The target is a cupin domain-containing protein from Bacilli, possibly one domain of a longer chain. The site is a stretch of strands and loops, with nonpolar V17, I39 and P40 set among polar and charged neighbours.

Target sequence: MKKISTANHLGEKNKHVEKVLSLANADVVNIQLKAGEEIPEHDSKRDVVIVIRQGEVKFTVEGNEVHLREGDFLQLNPVEKHSLTAISEIDIVVFQIVAGE

Starting minibinder sequence: SKEIKKLLKEAKEKLKEVLEKYRNSSIEELKKEIMKVAKEYAKKIKKLIKGDESSMARIYVSVDENGYVDVWLFFDDGPPILIELPYKRKKKKQ

Predicted complex (target, then binder):
Amino acid sequence: MKKISTANHLGEKNKHVEKVLSLANADVVNIQLKAGEEIPEHDSKRDVVIVIRQGEVKFTVEGNEVHLREGDFLQLNPVEKHSLTAISEIDIVVFQIVAGE
Amino acid sequence: SKEIKKLLKEAKEKLKEVLEKYRNSSIEELKKEIMKVAKEYAKKIKKLIKGDESSMARIYVSVDENGYVDVWLFFDDGPPILIELPYKRKKKKQ
């Protein structure tokens, strides 16, 4: 059993990206963005699950906009290209899971 | 990992040197020099994540002349990495 706590880092930077846990078949990443900040379009070979812990965010997934707010989950299939824009200051947790075998 | 953290620290220091050396250059020239450093370290980091058979990292560089420089490293089979540095462009003399 391991408890992981994350602090807010946006007092000193615009964007915070930190791998907070590495498991055999998954990585867990905490991402924090100031309002208006963006993450450029990218994809992954892994299954991706995103949990919005704080704020509002707009994702663009394969050209389709999806608006998410605190408490929402987003699932992304492998190779789906996505970007995001923070509508407010946001805190998200990203699970990157080795895709099915 | 300890090795990846060491490489990121080295990359950050090298990028600070580039930002100072090219403060009076065009944004396009500055981005080129940042990209050279980013490619070097992306290769080193990629070997630690996936070994020799993985595809090249995807690199995104953005420069905000009165804010920050961001260097994103996106890996197909690993978490993304961001190097963000404060940046303030010197004013041009007329």
């Amino acid at each position: 059993m391991k408890k992981i706590s994350t602090a807010n880092h946006l007092g000193e930077k615009n964007k915070h990206v930190e791998k907070v846990l590495s498991l055999a078949n998954a990585d867990v990443v905490n991402i924090q963005l100031k309002a208006g900040e963006e993450i450029p379009e990218h994809d992954s070979k892994r299954d991706v699950v995103i949990v919005i812990r704080q704020g509002e965010v707009k994702f663009t997934v394969e050209g389709n906009e999806v608006h998410l707010r605190e408490g929402d989950f987003l699932q992304l299939n492998p190779v789906e290209k996505h970007s995001l824009t923070a509508i407010s200051e946001i805190d998200i947790v990203v699970f990157q899971i080795v895709a099915g075998e | 990992s300890k090795e990846i953290k060491k490489l990121l620290k080295e990359a950050k220091e090298k990028l600070k040197e580039v930002l100072e050396k090219y403060r009076n250059s065009s944004i396009e020239e500055l981005k080129k020099e940042i990209m050279k450093v980013a490619k070097e370290y992306a290769k080193k980091i990629k070997k630690l994540i996936k070994g020799d058979e993985s595809s090249m990292a995807r690199i995104y560089v953005s420069v905000d002349e009165n804010g920050y420089v961001d260097v994103w490293l996106f890996f197909d089979d690993g978490p993304p990495i961001l190097i963000e540095l404060p940046y303030k462009r010197k004013k041009k003399k007329q």

At the start, the binder's strands lay Y60, W72, F74 and L82 over that nonpolar patch. Binder Y68, D70 and E84 face target N14 and K15, while the binder loop around D76 meets target S44, K45 and R46. However plausible they look, all structures and binding effects here are computed, not measured. Each design makes replacements in the working design, the best binder so far, and is compared with it.

Under F74L/D77E/G78L, predicted binding is worse. Leucine at strand position 74 loses the ring's contact with target I39. In the loop, E77 forms its salt bridge with target K45 instead of R46, and L78 only grazes target Q96. Thinner nonpolar packing may be the cost, but the replacements are not separated.

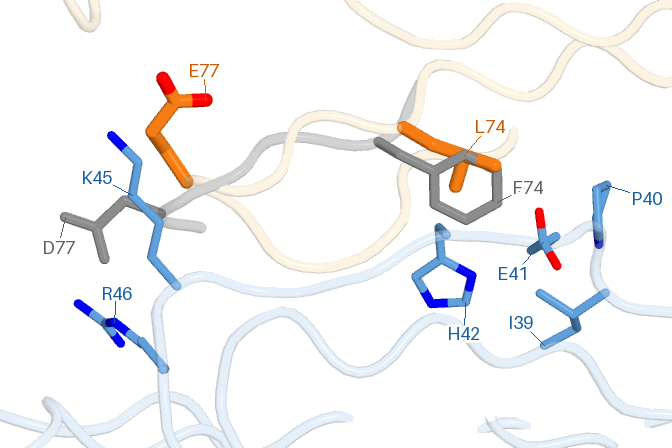
F74L and D77E near target I39, P40, H42, K45 and R46, with old side chains gray, new ones orange and target residues blue. These views use one predicted model apiece and draw its polar contacts as dashes; only those that persist from model to model count as bonds in the text.

In the presence of P80F, modelled binding appears diminished. The loop proline hardly reaches the target, whereas phenylalanine packs against target V17, V29, I31 and Q96. Binder D76, however, loses its backbone hydrogen bond to target S44. Proline's constrained backbone may be worth more than the added packing.

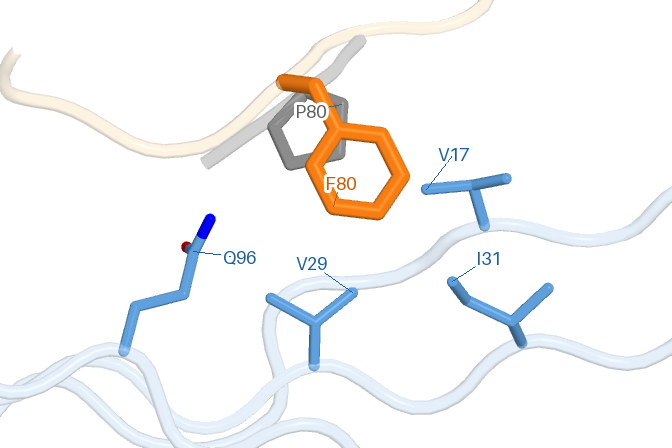
P80F beside target V17, V29, I31 and Q96.

The predicted affinity of the Y60R/G78D/P79L variant comes out far behind the working design's. Binder Y60 had rested on target P40, and loop residue P79 on target K19 and D27, with G78 almost out of contact. The variant cannot be placed reliably, so there are no new contacts to interpret.

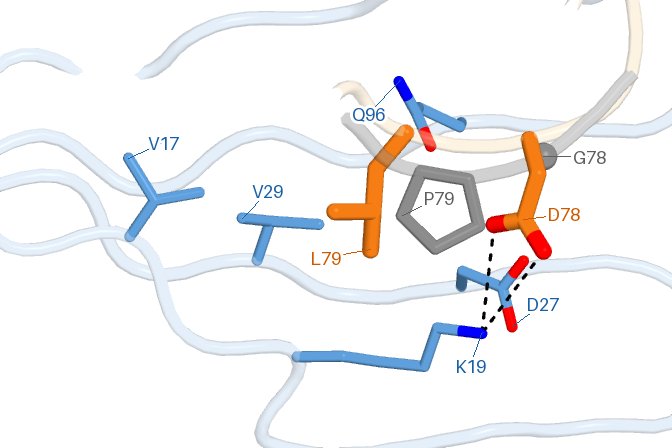
P79L and G78D near target V17, K19, D27, V29 and Q96.

Under Y60I/Y68L/F74Y, binding is predicted to be much worse, again without a trustworthy placement. These strand replacements remove the rings against target P40 and N14 and add a hydroxyl to the ring against target I39, P40 and H42. This design alone cannot apportion the loss.

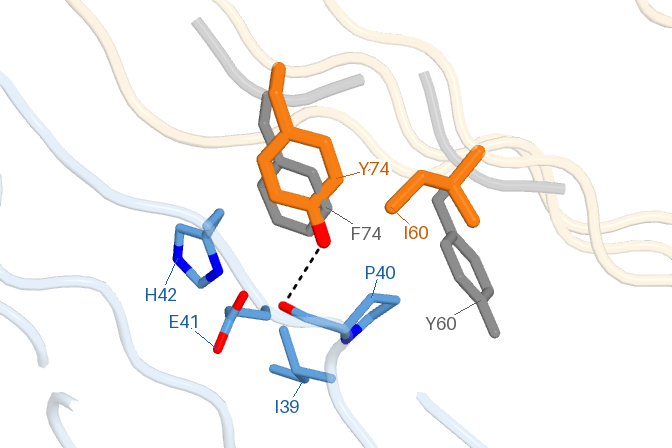
F74Y and Y60I beside target I39, P40, E41 and H42.

With D64S/Y68W/D76Q, computed binding appears enhanced, and this becomes the working design. Strand position 64 has no lasting target contact before or after, and W68 lies against target N14 as the tyrosine did. Q76 keeps the loop's backbone bonds and adds hydrogen bonds to target D43, though binder D77 trades its salt bridge with target R46 for a backbone hydrogen bond. Removing a negative charge near D43 could help, but the credit belongs to the set.

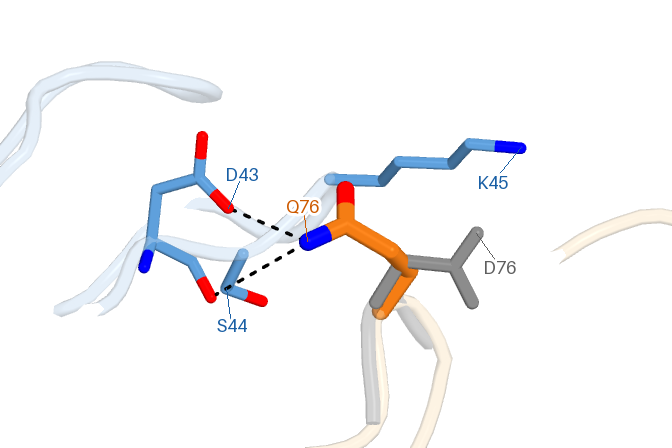
D76Q beside target D43, S44 and K45.

The Q76E/D77F/L82I variant falls far behind in predicted affinity. E76 gains a salt bridge with target K45 but loses the bonds to target D43 and S44. F77 leans on K45 and gives up the bond to target R46, while strand residue I82 keeps target V17 but not K15. The new salt bridge apparently cannot offset the other changes.

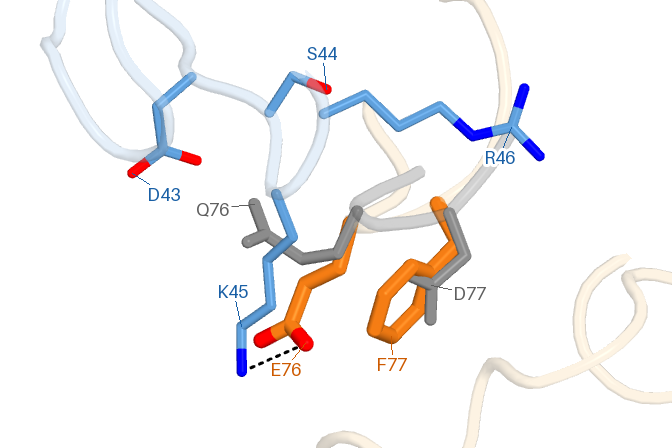
Q76E and D77F beside target D43, S44, K45 and R46.

Under D77E alone, predicted binding is essentially unaffected, and the replacement is not kept. The longer acid adds a salt bridge with target R46, while binder Q76 loses some contact with target D43 and S44. These changes may simply cancel.

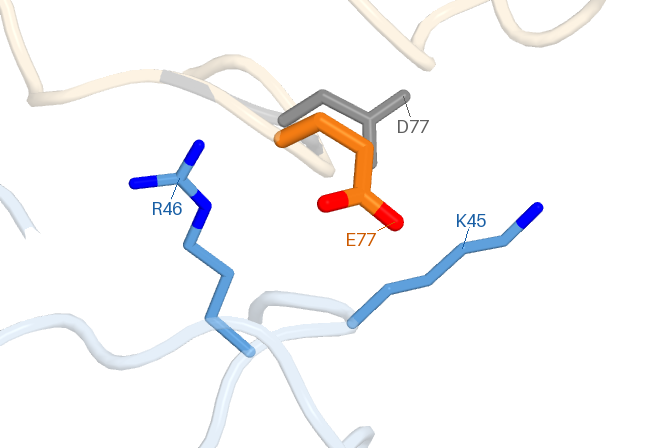
D77E beside target K45 and R46.

In the presence of P80A, modelled binding appears weaker. The binder sits differently, with A80 against target K15 and hydrogen-bonded, backbone to backbone, to target E38. A small side chain thus loses ground here as a large one did, suggesting that proline sets the loop's shape.

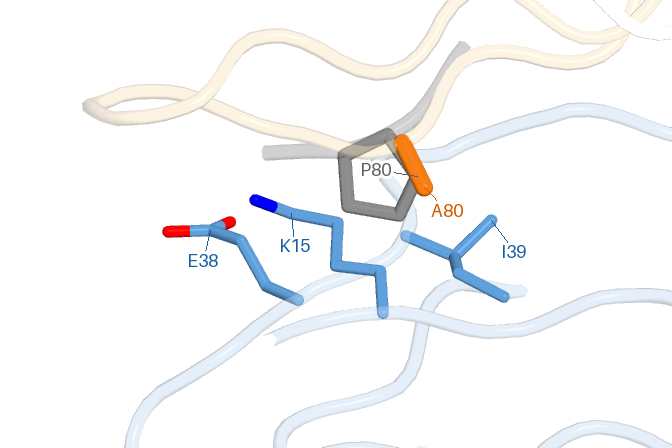
P80A near target K15, E38 and I39, with the old binder laid onto the new pose.

The expected affinity of Y60H/W72L/Q76L comes out far behind. H60 still meets target P40 but lacks the tyrosine's hydrogen bond to the backbone of target E41. L72 only brushes target K15, V17, I39 and P40, which tryptophan covered, and L76 keeps its backbone bonds but cannot hydrogen-bond to target D43. Any of these losses could contribute.

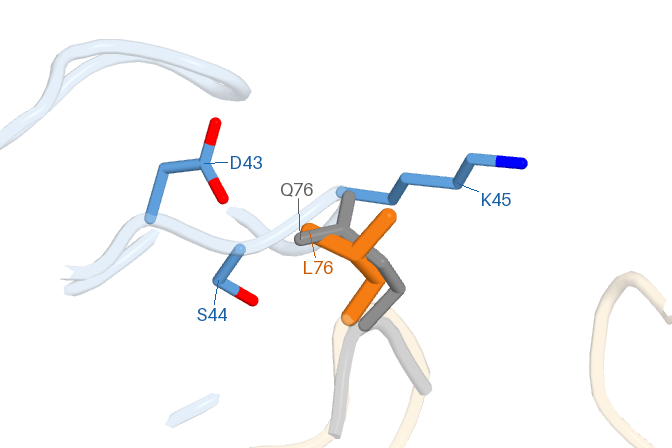
Q76L beside target D43, S44 and K45.

Under F74Y alone, predicted binding is far worse, and no dependable pose emerges. The only addition is a hydroxyl on the ring that meets target I39, P40 and H42. It may lack room or a hydrogen-bond partner there, and it could by itself account for the drop with Y60I/Y68L/F74Y.

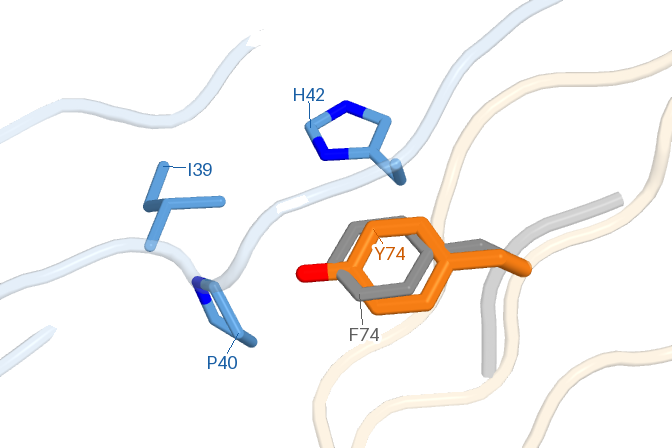
F74Y beside target I39, P40 and H42.

With W72L alone, computed binding appears diminished. Leucine retains packing on target P40 but not K15, V17 or I39, and binder D70 loses its salt bridge with K15. The broad tryptophan ring seems to span a surface that leucine cannot.

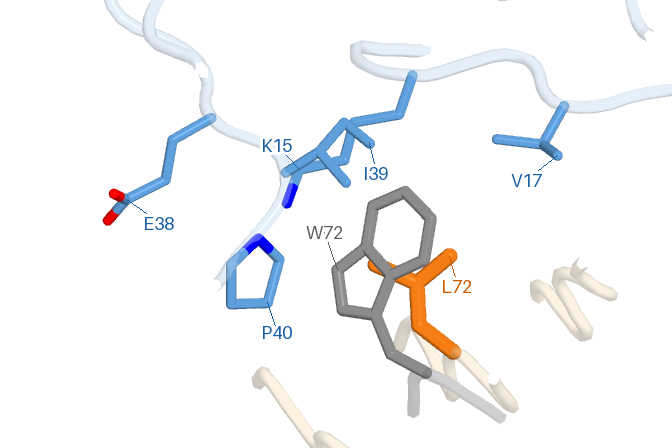
W72L beside target K15, V17, E38, I39 and P40.

The predicted affinity of the E84N variant comes out ahead, making it the working design. This strand position gives up a salt bridge with target K15, but asparagine hydrogen-bonds to target N14 and keeps the bond to the K15 backbone. Binder D70 also gains a bond to N14, and binder W68 reaches target E12 and K13. The shorter, neutral amide may let this edge of the interface settle more closely.

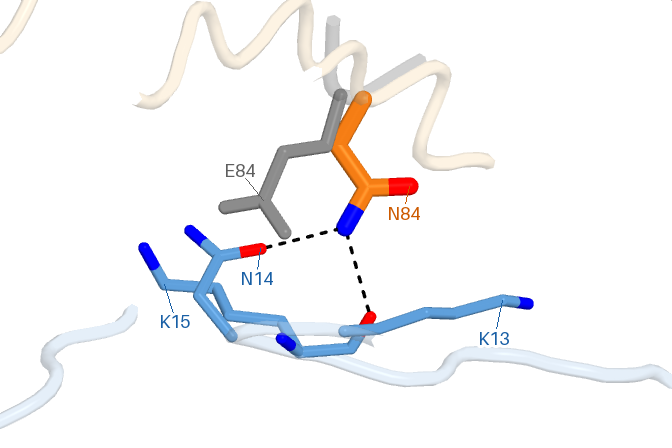
E84N beside target K13, N14 and K15.

Under Q76P, predicted binding is about the same, so Q76 stays. Proline loses the hydrogen bonds to target D43 and S44 but retains the packing and backbone bond with target K45. Glutamine's extra bonds therefore seem dispensable in this setting.

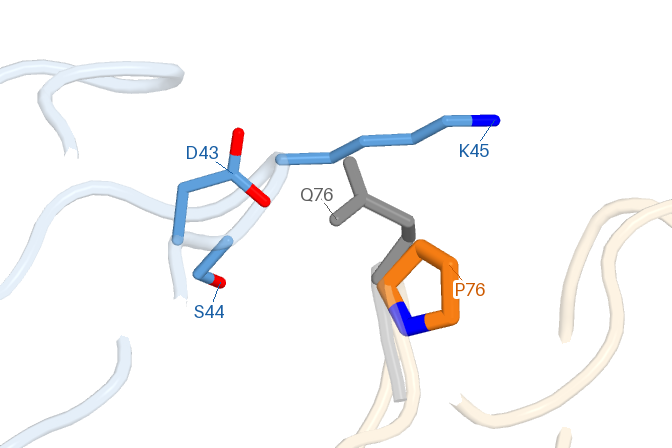
Q76P beside target D43, S44 and K45.

In the presence of E53K, modelled binding appears unaffected, and the replacement is dropped. Neither residue at this loop position holds a target contact, which probably explains why reversing the charge matters so little.

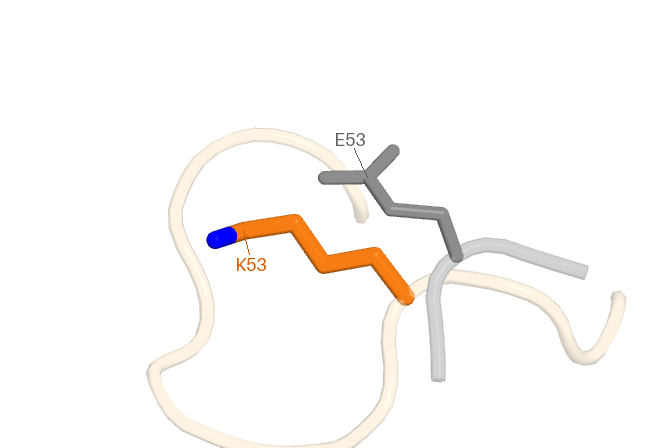
E53K, with no target residue close enough to be drawn.

The Y60W/Q76F/L82Q variant trails by a wide margin in computed affinity. W60 packs on target P40 without tyrosine's bond to target E41. F76 spreads over target D43, S44, K45 and V79 but loses the bonds to D43 and S44, and polar Q82 stays on target V17 while releasing K15. Since Q76P tolerates losing those bonds, the cause may be bulk at 76 or the strand replacements.

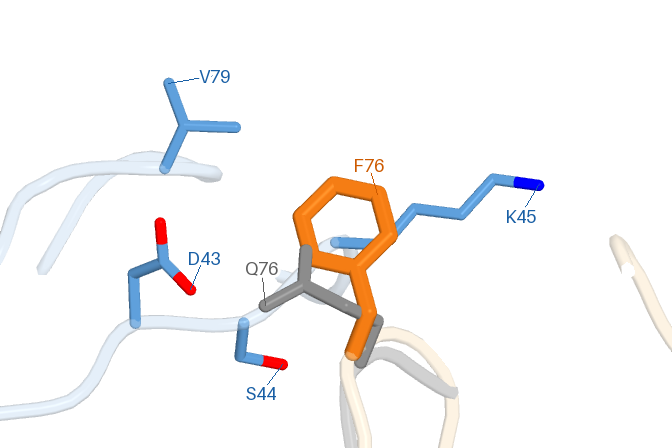
Q76F beside target D43, S44, K45 and V79.

Under P80E, binding is predicted to be far worse. Glutamate gains a hydrogen bond to target Q96, but binder W72 loses contact with target K15, and binder D77 its bond to target R46. Losing proline may again unsettle the loop, with a charge near nonpolar target residues adding to the cost.

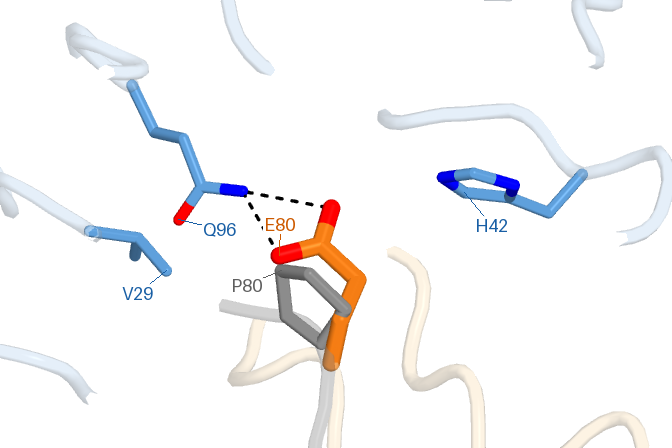
P80E near target V29, H42 and Q96.

With Q76P/P80I/N84D, modelled binding appears greatly diminished. P76 keeps backbone bonds to target S44 and K45, and I80 makes only glancing contact. D84 loses asparagine's bonds to target N14 and K15, and binder D70 also lets go of N14. Because Q76P alone is neutral, suspicion falls on positions 80 and 84.

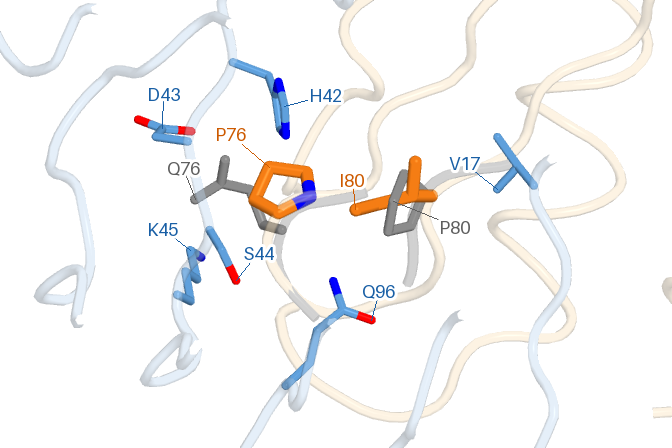
Q76P and P80I near target V17, H42, D43, S44, K45 and Q96.

The best design overall carries D64S/Y68W/D76Q/E84N. Its predicted binding is far better than the starting binder's, and its interface is modelled with confidence.

Final sequence: SKEIKKLLKEAKEKLKEVLEKYRNSSIEELKKEIMKVAKEYAKKIKKLIKGDESSMARIYVSVSENGWVDVWLFFQDGPPILINLPYKRKKKKQ

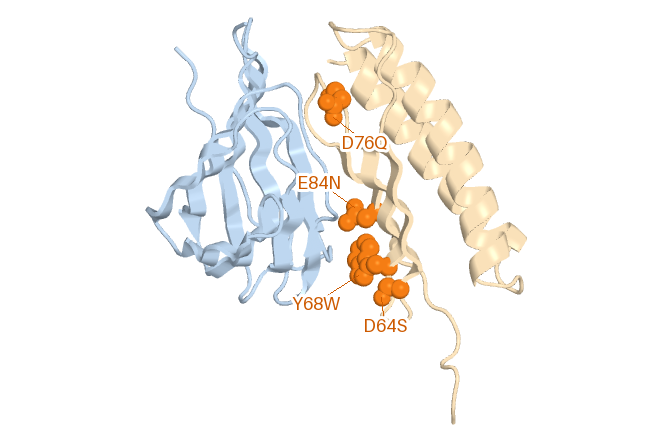
The final complex, with the target pale blue, the binder pale orange and side chains that differ from the start as orange spheres.

For this target, the predictions favor broad aromatic cover of the nonpolar patch: tryptophan at binder position 72, across target K15, V17, I39 and P40, and phenylalanine at 74, against target I39, P40 and H42. Binder Y60 and L82 flank this pair and look worth keeping, though neither is replaced on its own. At target E12 to K15, the favored arrangement has a neutral amide at binder 84, alongside W68 and D70.

The binder loop is best left with its backbone paired to target K45 and its proline at 80. Position 76 accepts glutamine or proline, and 77 either acid. The predictions argue against a hydroxyl on the ring at 74, shrinking 72 to leucine, returning an acid to 84, and trading the proline at 80 for extra contacts.